The target is a carrier domain-containing protein from Candidatus Woesebacteria, and the sequence used here may be just one domain of it. The site is a largely helical face where acidic side chains surround hydrophobic ones. The binder is a 117-residue nanobody.

Target sequence: MDETLNINKIKELLASQIGVEPEDIDEEDFFTEDLHMTPTDLTDFTNVLEKEGFNTAKVDFTEIETVGDLIEALFQHEELK

Starting nanobody: QVQLQESGGGLVQAGGSLRLSCAASGSISSFILLGWYRQAPGKQRELVAVIVRRRIGYADSVKGRFTISRDNAKNTVYLQMDSLRPEDTAVYYCNAVKFSRHVEDYWGQGTQVTVSS

Here is the predicted structure of the unmutated complex.
Amino acid sequence: MDETLNINKIKELLASQIGVEPEDIDEEDFFTEDLHMTPTDLTDFTNVLEKEGFNTAKVDFTEIETVGDLIEALFQHEELK
Amino acid sequence: QVQLQESGGGLVQAGGSLRLSCAASGSISSFILLGWYRQAPGKQRELVAVIVRRRIGYADSVKGRFTISRDNAKNTVYLQMDSLRPEDTAVYYCNAVKFSRHVEDYWGQGTQVTVSS
Repeated sequence: MDETLNINKIKELLASQIGVEPEDIDEEDFFTEDLHMTPTDLTDFTNVLEKEGFNTAKVDFTEIETVGDLIEALFQHEELK
Repeated sequence: QVQLQESGGGLVQAGGSLRLSCAASGSISSFILLGWYRQAPGKQRELVAVIVRRRIGYADSVKGRFTISRDNAKNTVYLQMDSLRPEDTAVYYCNAVKFSRHVEDYWGQGTQVTVSS
């Protein structure tokens, strides 16, 4: 509900998934080149996000290159109230 | 630190319009999220409209009536509110979020909007 909490949660989940500190993740980081995530890593992270209550149905990692792109995709889906 | 200041609230008749402004003390071009929330007495604060990077979203209750926009040159976020209804009565808050080494969350003090029938 509080969008800052959601952004913080996504950042913390991603950091935990890839073994870095949250402060090591930047909005402009590329999942592949900067965070070194494989397609399998991205799929696994999608499952983590779903388990934590995010709606990932419209997340398309062929279009999503950076952490900011992901936050944009997760935020916009029909649950804006 | 960035400070946000809302203005443009007031009393308006149902069916009328208001434009809210949120002036920032620094650049807003780097913020991942710029938004408007509102809180009516006895209710939880709710998201009204938001810009997340290149996309804009609205709460269902305001779609088609409210328009969020930004002017990066003036470091200002706007909420154009048309076809106002009594149920739009609330304190409206500007919110800005920056995502870098840590998430920075900024809020204005709010501006009252009162819609009379």

All structures and binding outcomes here are computed predictions, not laboratory measurements. Numbering runs sequentially along each chain rather than following an antibody scheme. Swapped residues always belong to the binder, and the partners they touch belong to the target. Each variant is compared with the parent sequence, the best design up to that point.

## Variant 1: A59Y and R101E

Ala59 in CDR2 has no steady partner, while Arg101 in CDR3 makes a backbone hydrogen bond to the target's Lys11. When both swaps are introduced, the predicted complex is about as tight as before, and the parent stays.

Tyr59 finds no steady partner either. Glu101 keeps the bond and adds contact with the target's Glu23. A backbone bond needs no particular side chain, which may be why the charge reversal is tolerated.

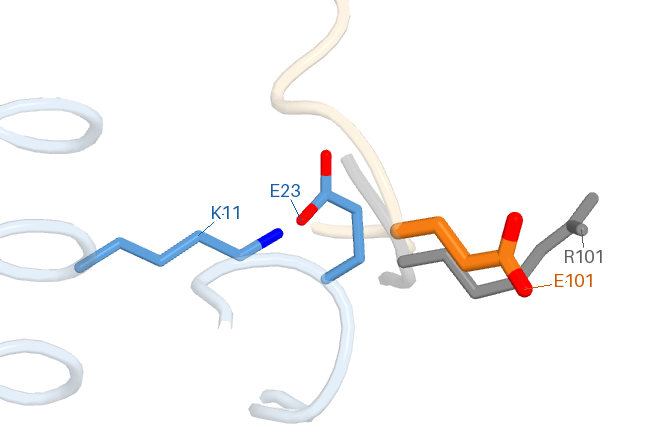
R101E near Lys11 and Glu23, with the old side chain gray, the new one orange and target residues blue. Each close-up shows one of several predicted models, with close polar atoms joined by dashes; a bond that most other predictions lack is treated as absent in the text.

## Variant 2: V52E

Val52 in CDR2 rests against the target's Glu72 and Phe75. The V52E variant looks like a far worse binder in the prediction and is dropped.

The model cannot place it confidently. A carboxylate between an acid and an aromatic ring probably suffers both repulsion and loss of surrounding water.

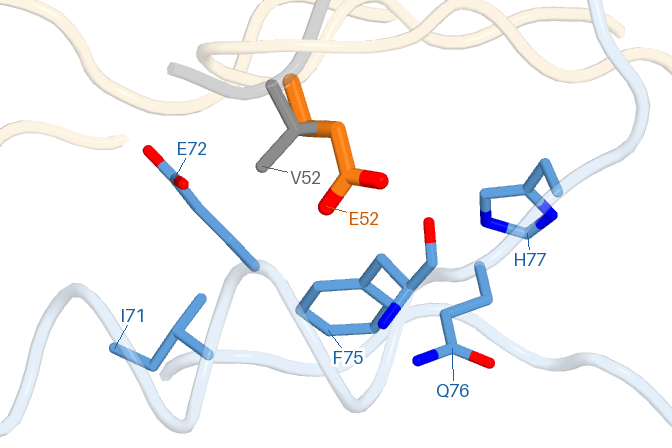
V52E near the target's Ile71, Glu72, Phe75 and Gln76.

## Variant 3: R55F

Arg55 in CDR2 forms a salt bridge with the target's Glu72 and touches Gln76. Modeling suggests that, upon R55F, the binder gains affinity, so this becomes the parent sequence.

Phe55 lies against Phe75 and Gln76, and its backbone hydrogen-bonds to Glu72. Aromatic packing seems worth more here than the salt bridge, perhaps because the binder's Arg53 and Arg54 already pair with Glu72.

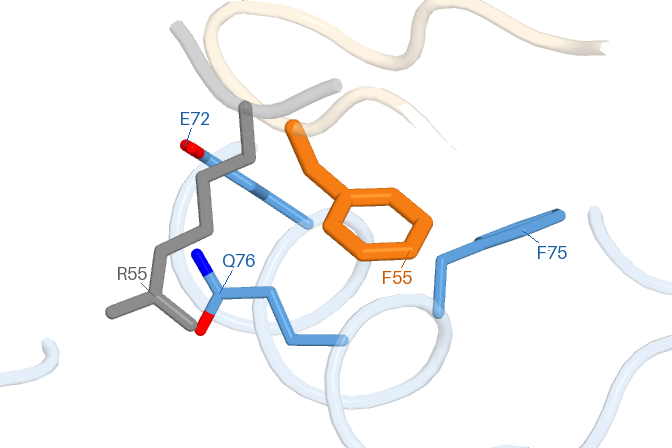
R55F beside the target's Glu72, Phe75 and Gln76.

## Variant 4: R53V and S100L

Arg53 in CDR2 forms salt bridges with the target's Glu27, Glu28, Asp69 and Glu72, and hydrogen-bonds to the Gly68 backbone. Ser100 in CDR3 bonds through its backbone to Lys11. With both swaps, the predicted complex is much weaker, and neither is kept.

Val53 merely touches Gly68 and Glu72, while Leu100 only grazes Lys11 and Asp26. Leaving the acidic cluster without its positive partner is a likely cost, though either swap may contribute.

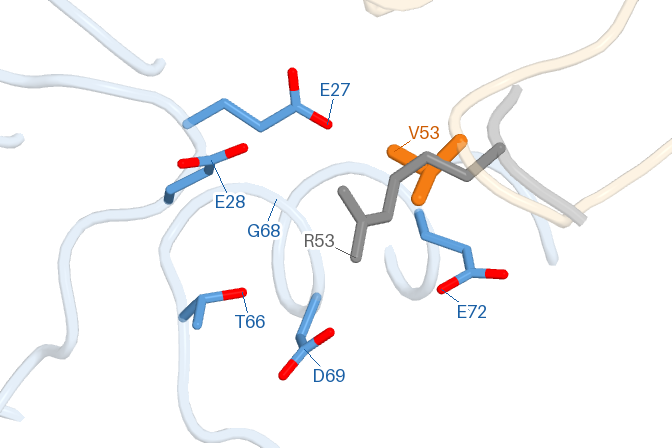
R53V among the target's Glu27, Glu28, Gly68, Asp69 and Glu72.

## Variant 5: V50I and A59V

In CDR2, Val50 and Ala59 only brush the target's Leu80, with Ala59 also near Lys81. The V50I/A59V variant looks like a better binder in the model, and both swaps carry forward.

Ile50 reaches Phe75 and Leu80, and Val59 settles against Leu80 and Lys81. Together, the slightly larger hydrophobic side chains probably close gaps beside the target's C-terminal tail.

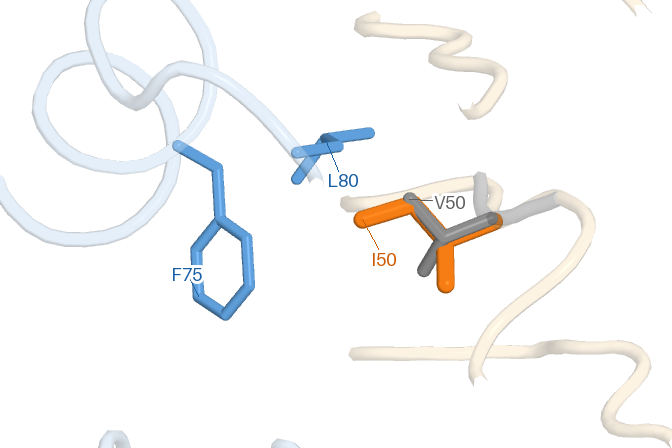
V50I with the target's Phe75 and Leu80.

## Variant 6: Y58H and F99H

Tyr58 in CDR2 skims the target's Leu80. Phe99 in CDR3 nestles among Ile7, Lys11, Ile25, Asp26, Glu27, Val67 and Ile71. Modeling suggests a large loss of affinity upon these swaps, so the parent stands.

His58 still skims Leu80, but His99 retains only Lys11, Asp26 and Glu27. The smaller, more polar ring gives up the hydrophobic partners, a plausible though not isolated cause.

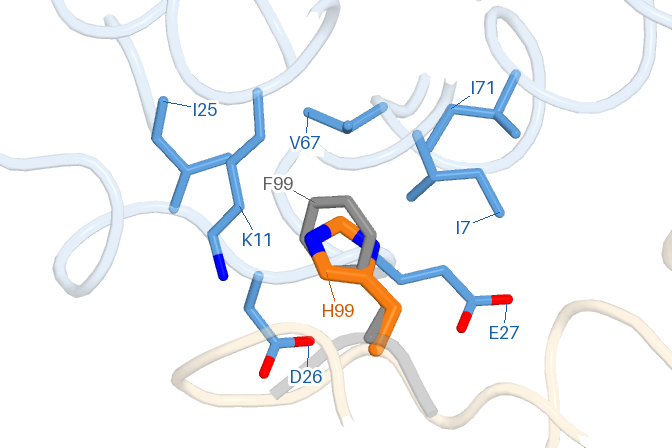
F99H amid the target's Ile7, Lys11, Ile25, Glu27, Val67 and Ile71.

## Variant 7: G57S and D105N

Gly57 in CDR2 has only slight contact with the target's Leu80. Asp105 in CDR3 hydrogen-bonds to Thr4 and sits near the like-charged Asp2. When both are swapped, the computed complex is much weaker, and the variant is discarded.

Ser57 still grazes Leu80, and Asn105 keeps the Thr4 bond without the repulsion. The contacts do not explain this result.

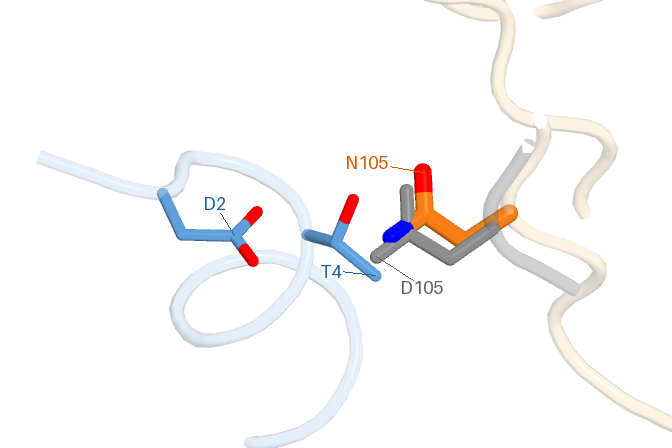
D105N near the target's Asp2 and Thr4.

## Variant 8: R101P and V103I

Arg101 has its backbone bond to the target's Lys11 and touches Glu23, while Val103 in CDR3 meets Ile7 and Asn8. The R101P/V103I variant is predicted to be a better binder and becomes the parent sequence.

Pro101 keeps the Lys11 bond, and Ile103 lies against Asn8 and Lys11. The binder's Phe99 gains a backbone bond to Lys11, while Ser100 trades its own for a hydrogen bond to Asp26. Proline may steady this arrangement, but the credit belongs to the pair.

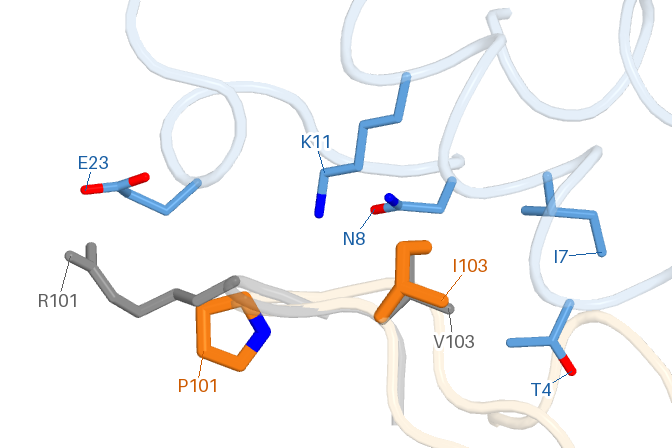
V103I and R101P near the target's Ile7, Asn8, Lys11 and Glu23.

## Variant 9: I32G and F55D

Ile32 in CDR1 touches the target's Glu27 and Ile71, and Phe55 covers Phe75 and Gln76. Modeling suggests that the binder loses much of its affinity upon these swaps, and both are rejected.

No reliable binding arrangement emerges. Glycine removes a hydrophobic side chain and aspartate brings negative charge near Glu72, so either could be responsible.

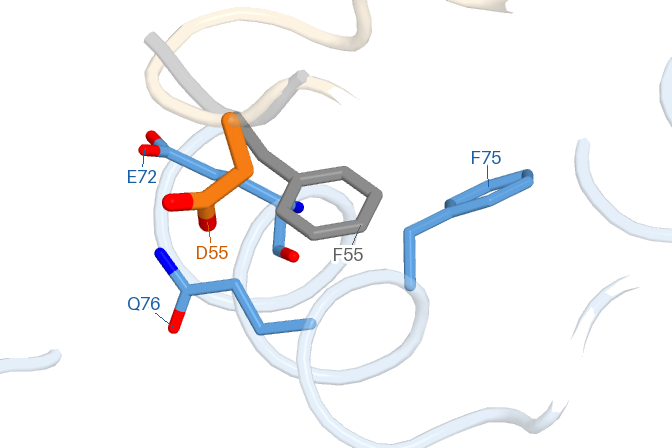
F55D near the target's Glu72, Phe75 and Gln76, with the variant overlaid on the parent's pose.

## Variant 10: R53L and I103Q

Arg53 pairs with the target's acidic cluster, and Ile103 contacts Asn8 and Lys11. With both swaps, the predicted complex is far weaker, so the parent remains.

Leu53 touches Gly68 and Glu72 but cannot form salt bridges. Gln103 has no steady partner, and neighboring CDR3 contacts shift. As with valine, a hydrophobic residue seems a poor substitute for Arg53, although neither swap is tested alone.

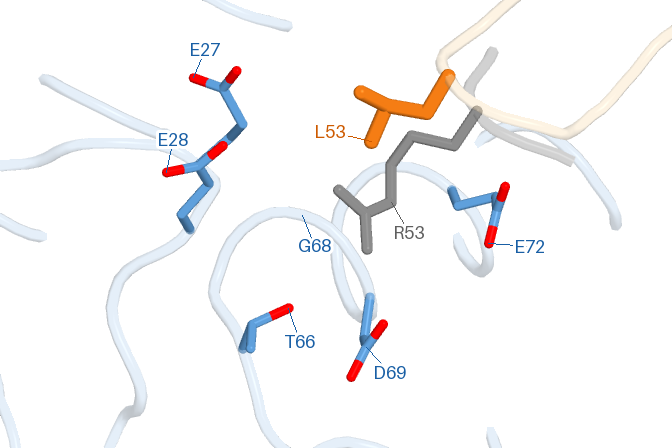
R53L among the target's Glu27, Glu28, Gly68, Asp69 and Glu72.

## Variant 11: V59I and I103V

Val59 leans on the target's Leu80 and Lys81, and Ile103 on Asn8 and Lys11. In the model, the V59I/I103V variant looks like neither a better nor a worse binder, and the parent is retained.

Ile59 keeps only Lys81, while Val103 returns to Ile7 and Asn8. Both positions may accept either β-branched residue, unless opposite effects cancel.

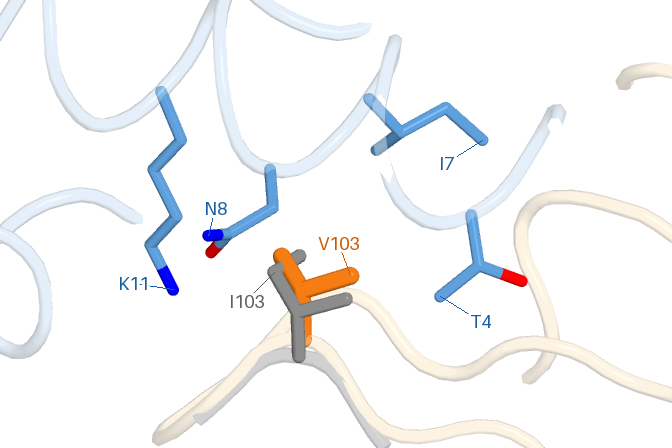
I103V beside the target's Thr4, Ile7, Asn8 and Lys11.

## Variant 12: P101A and I103L

Pro101 bonds through its backbone to the target's Lys11, which Ile103 also touches along with Asn8. Modeling suggests that these swaps lower affinity, and they are not kept.

Ala101 holds the bond and touches Glu23, while Leu103 shifts toward Thr4, Ile7 and Asn8. The binder's Phe99 and Ser100 revert to their earlier hydrogen bonding, perhaps because the loop is less constrained.

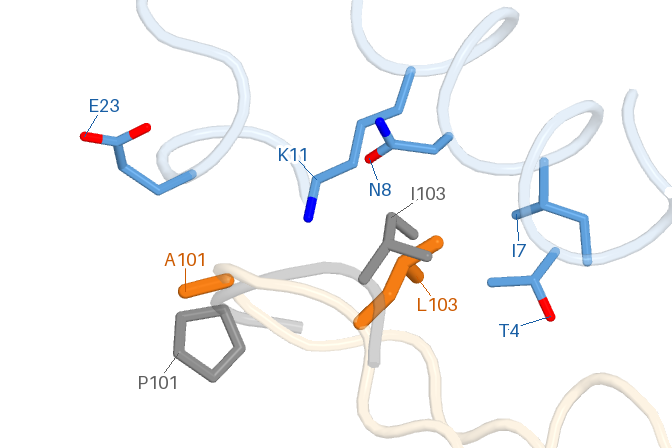
I103L and P101A near the target's Thr4, Ile7, Asn8, Lys11 and Glu23.

## Variant 13: L33Y and F99L

Leu33 in CDR1 contacts the target's Glu3, Ile7 and Phe75, and Phe99 fills the pocket lined by Ile7, Ile25, Val67 and Ile71. When both are swapped, the predicted complex is weaker, and the parent stays.

Tyr33 keeps the same partners, but Leu99 loses Ile7, Ile25, Asp26 and Val67. Leucine, like histidine, probably underfills the pocket, though tyrosine may share the cost.

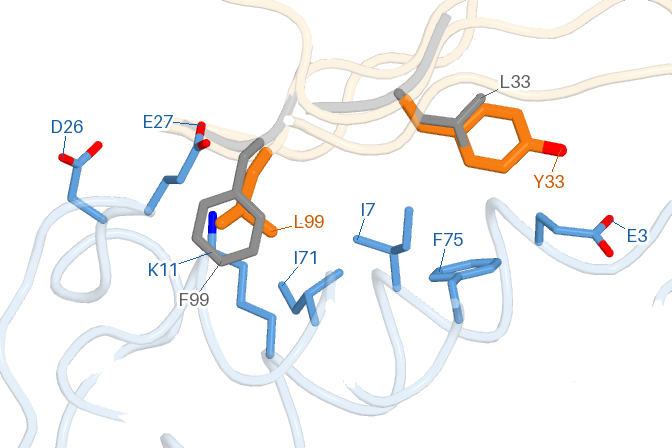
F99L and L33Y with the target's Glu3, Ile7, Lys11, Glu27, Ile71 and Phe75.

## Variant 14: F55R

Phe55 lies against the target's Phe75 and Gln76, with a backbone bond to Glu72. The F55R variant is predicted to be a far worse binder and is dropped.

Arg55 only touches Glu72, without recovering its original salt bridge. The binder's Leu33 also loses Phe75, and Val59 loses Leu80, suggesting that the ring supports the surrounding packing.

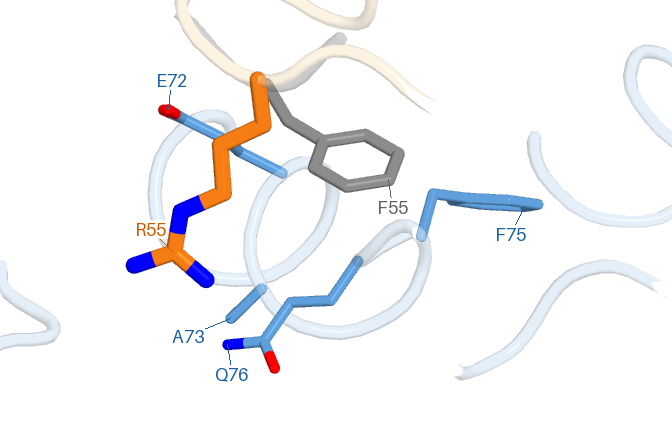
F55R near the target's Glu72, Phe75 and Gln76.

## Variant 15: G57P

Gly57 lies just within reach of the target's Leu80. Modeling suggests that, upon G57P, the binder loses affinity, so glycine stays.

Pro57 contacts Glu79, but the binder's Leu47, Ile50 and Val59 all lose Leu80. Since the serine-containing variant also fares worse, this spot may need glycine's small size or backbone freedom.

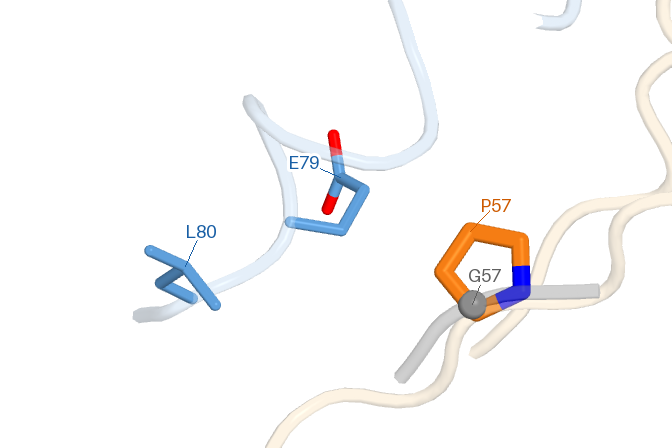
G57P beside the target's Glu79 and Leu80.

## Variant 16: F55L and V59L

Phe55 meets the target's Glu72, Phe75 and Gln76, while Val59 meets Leu80 and Lys81. With both swaps, the computed complex is weaker, and neither is adopted.

Leu55 touches the same partners but loses the backbone bond, and Leu59 only grazes Leu80. Shape appears to matter as well as hydrophobicity, though the effects cannot be separated.

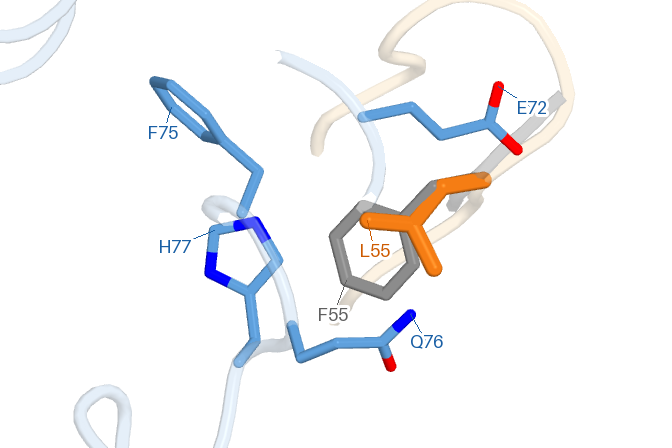
F55L near the target's Glu72, Phe75 and Gln76.

## What the predictions favor

The best design is variant 8, carrying V50I, R55F, A59V, R101P and V103I. It is predicted to bind far better than the starting nanobody, with a confidently modeled interface.

Final sequence: QVQLQESGGGLVQAGGSLRLSCAASGSISSFILLGWYRQAPGKQRELVAIIVRRFIGYVDSVKGRFTISRDNAKNTVYLQMDSLRPEDTAVYYCNAVKFSPHIEDYWGQGTQVTVSS

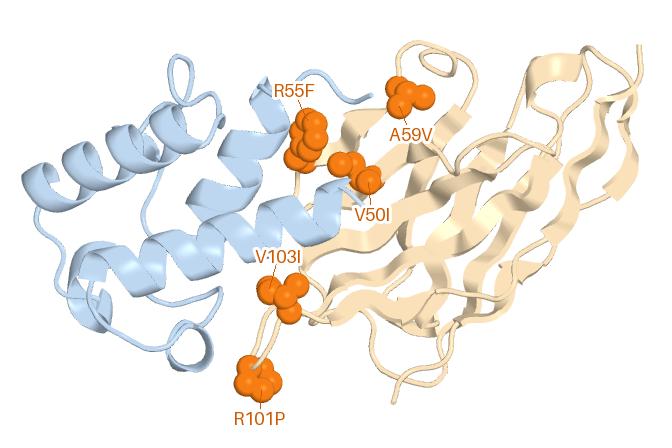
The final complex, with the target pale blue, the binder pale orange and side chains changed from the start as orange spheres.

The predictions favor hydrophobic packing around the target's Phe75 and Leu80: an aromatic ring at binder position 55, the best-isolated preference, supported by Val52, Ile50 and a β-branched residue at 59. Paired swaps also point to arginine at 53 for the acidic cluster and phenylalanine at 99 for the pocket around Ile7, Ile25, Val67 and Ile71. Proline at 101, with isoleucine or valine at 103, suits the loop beside the target's Asn8 and Lys11.

The predictions argue against acidic side chains near the target's Glu72, smaller residues at binder position 99, and replacing the binder's Arg53 or Gly57. Although this face is acidic, positive charge is favored only in particular places, and position 55 does better with a ring than with arginine.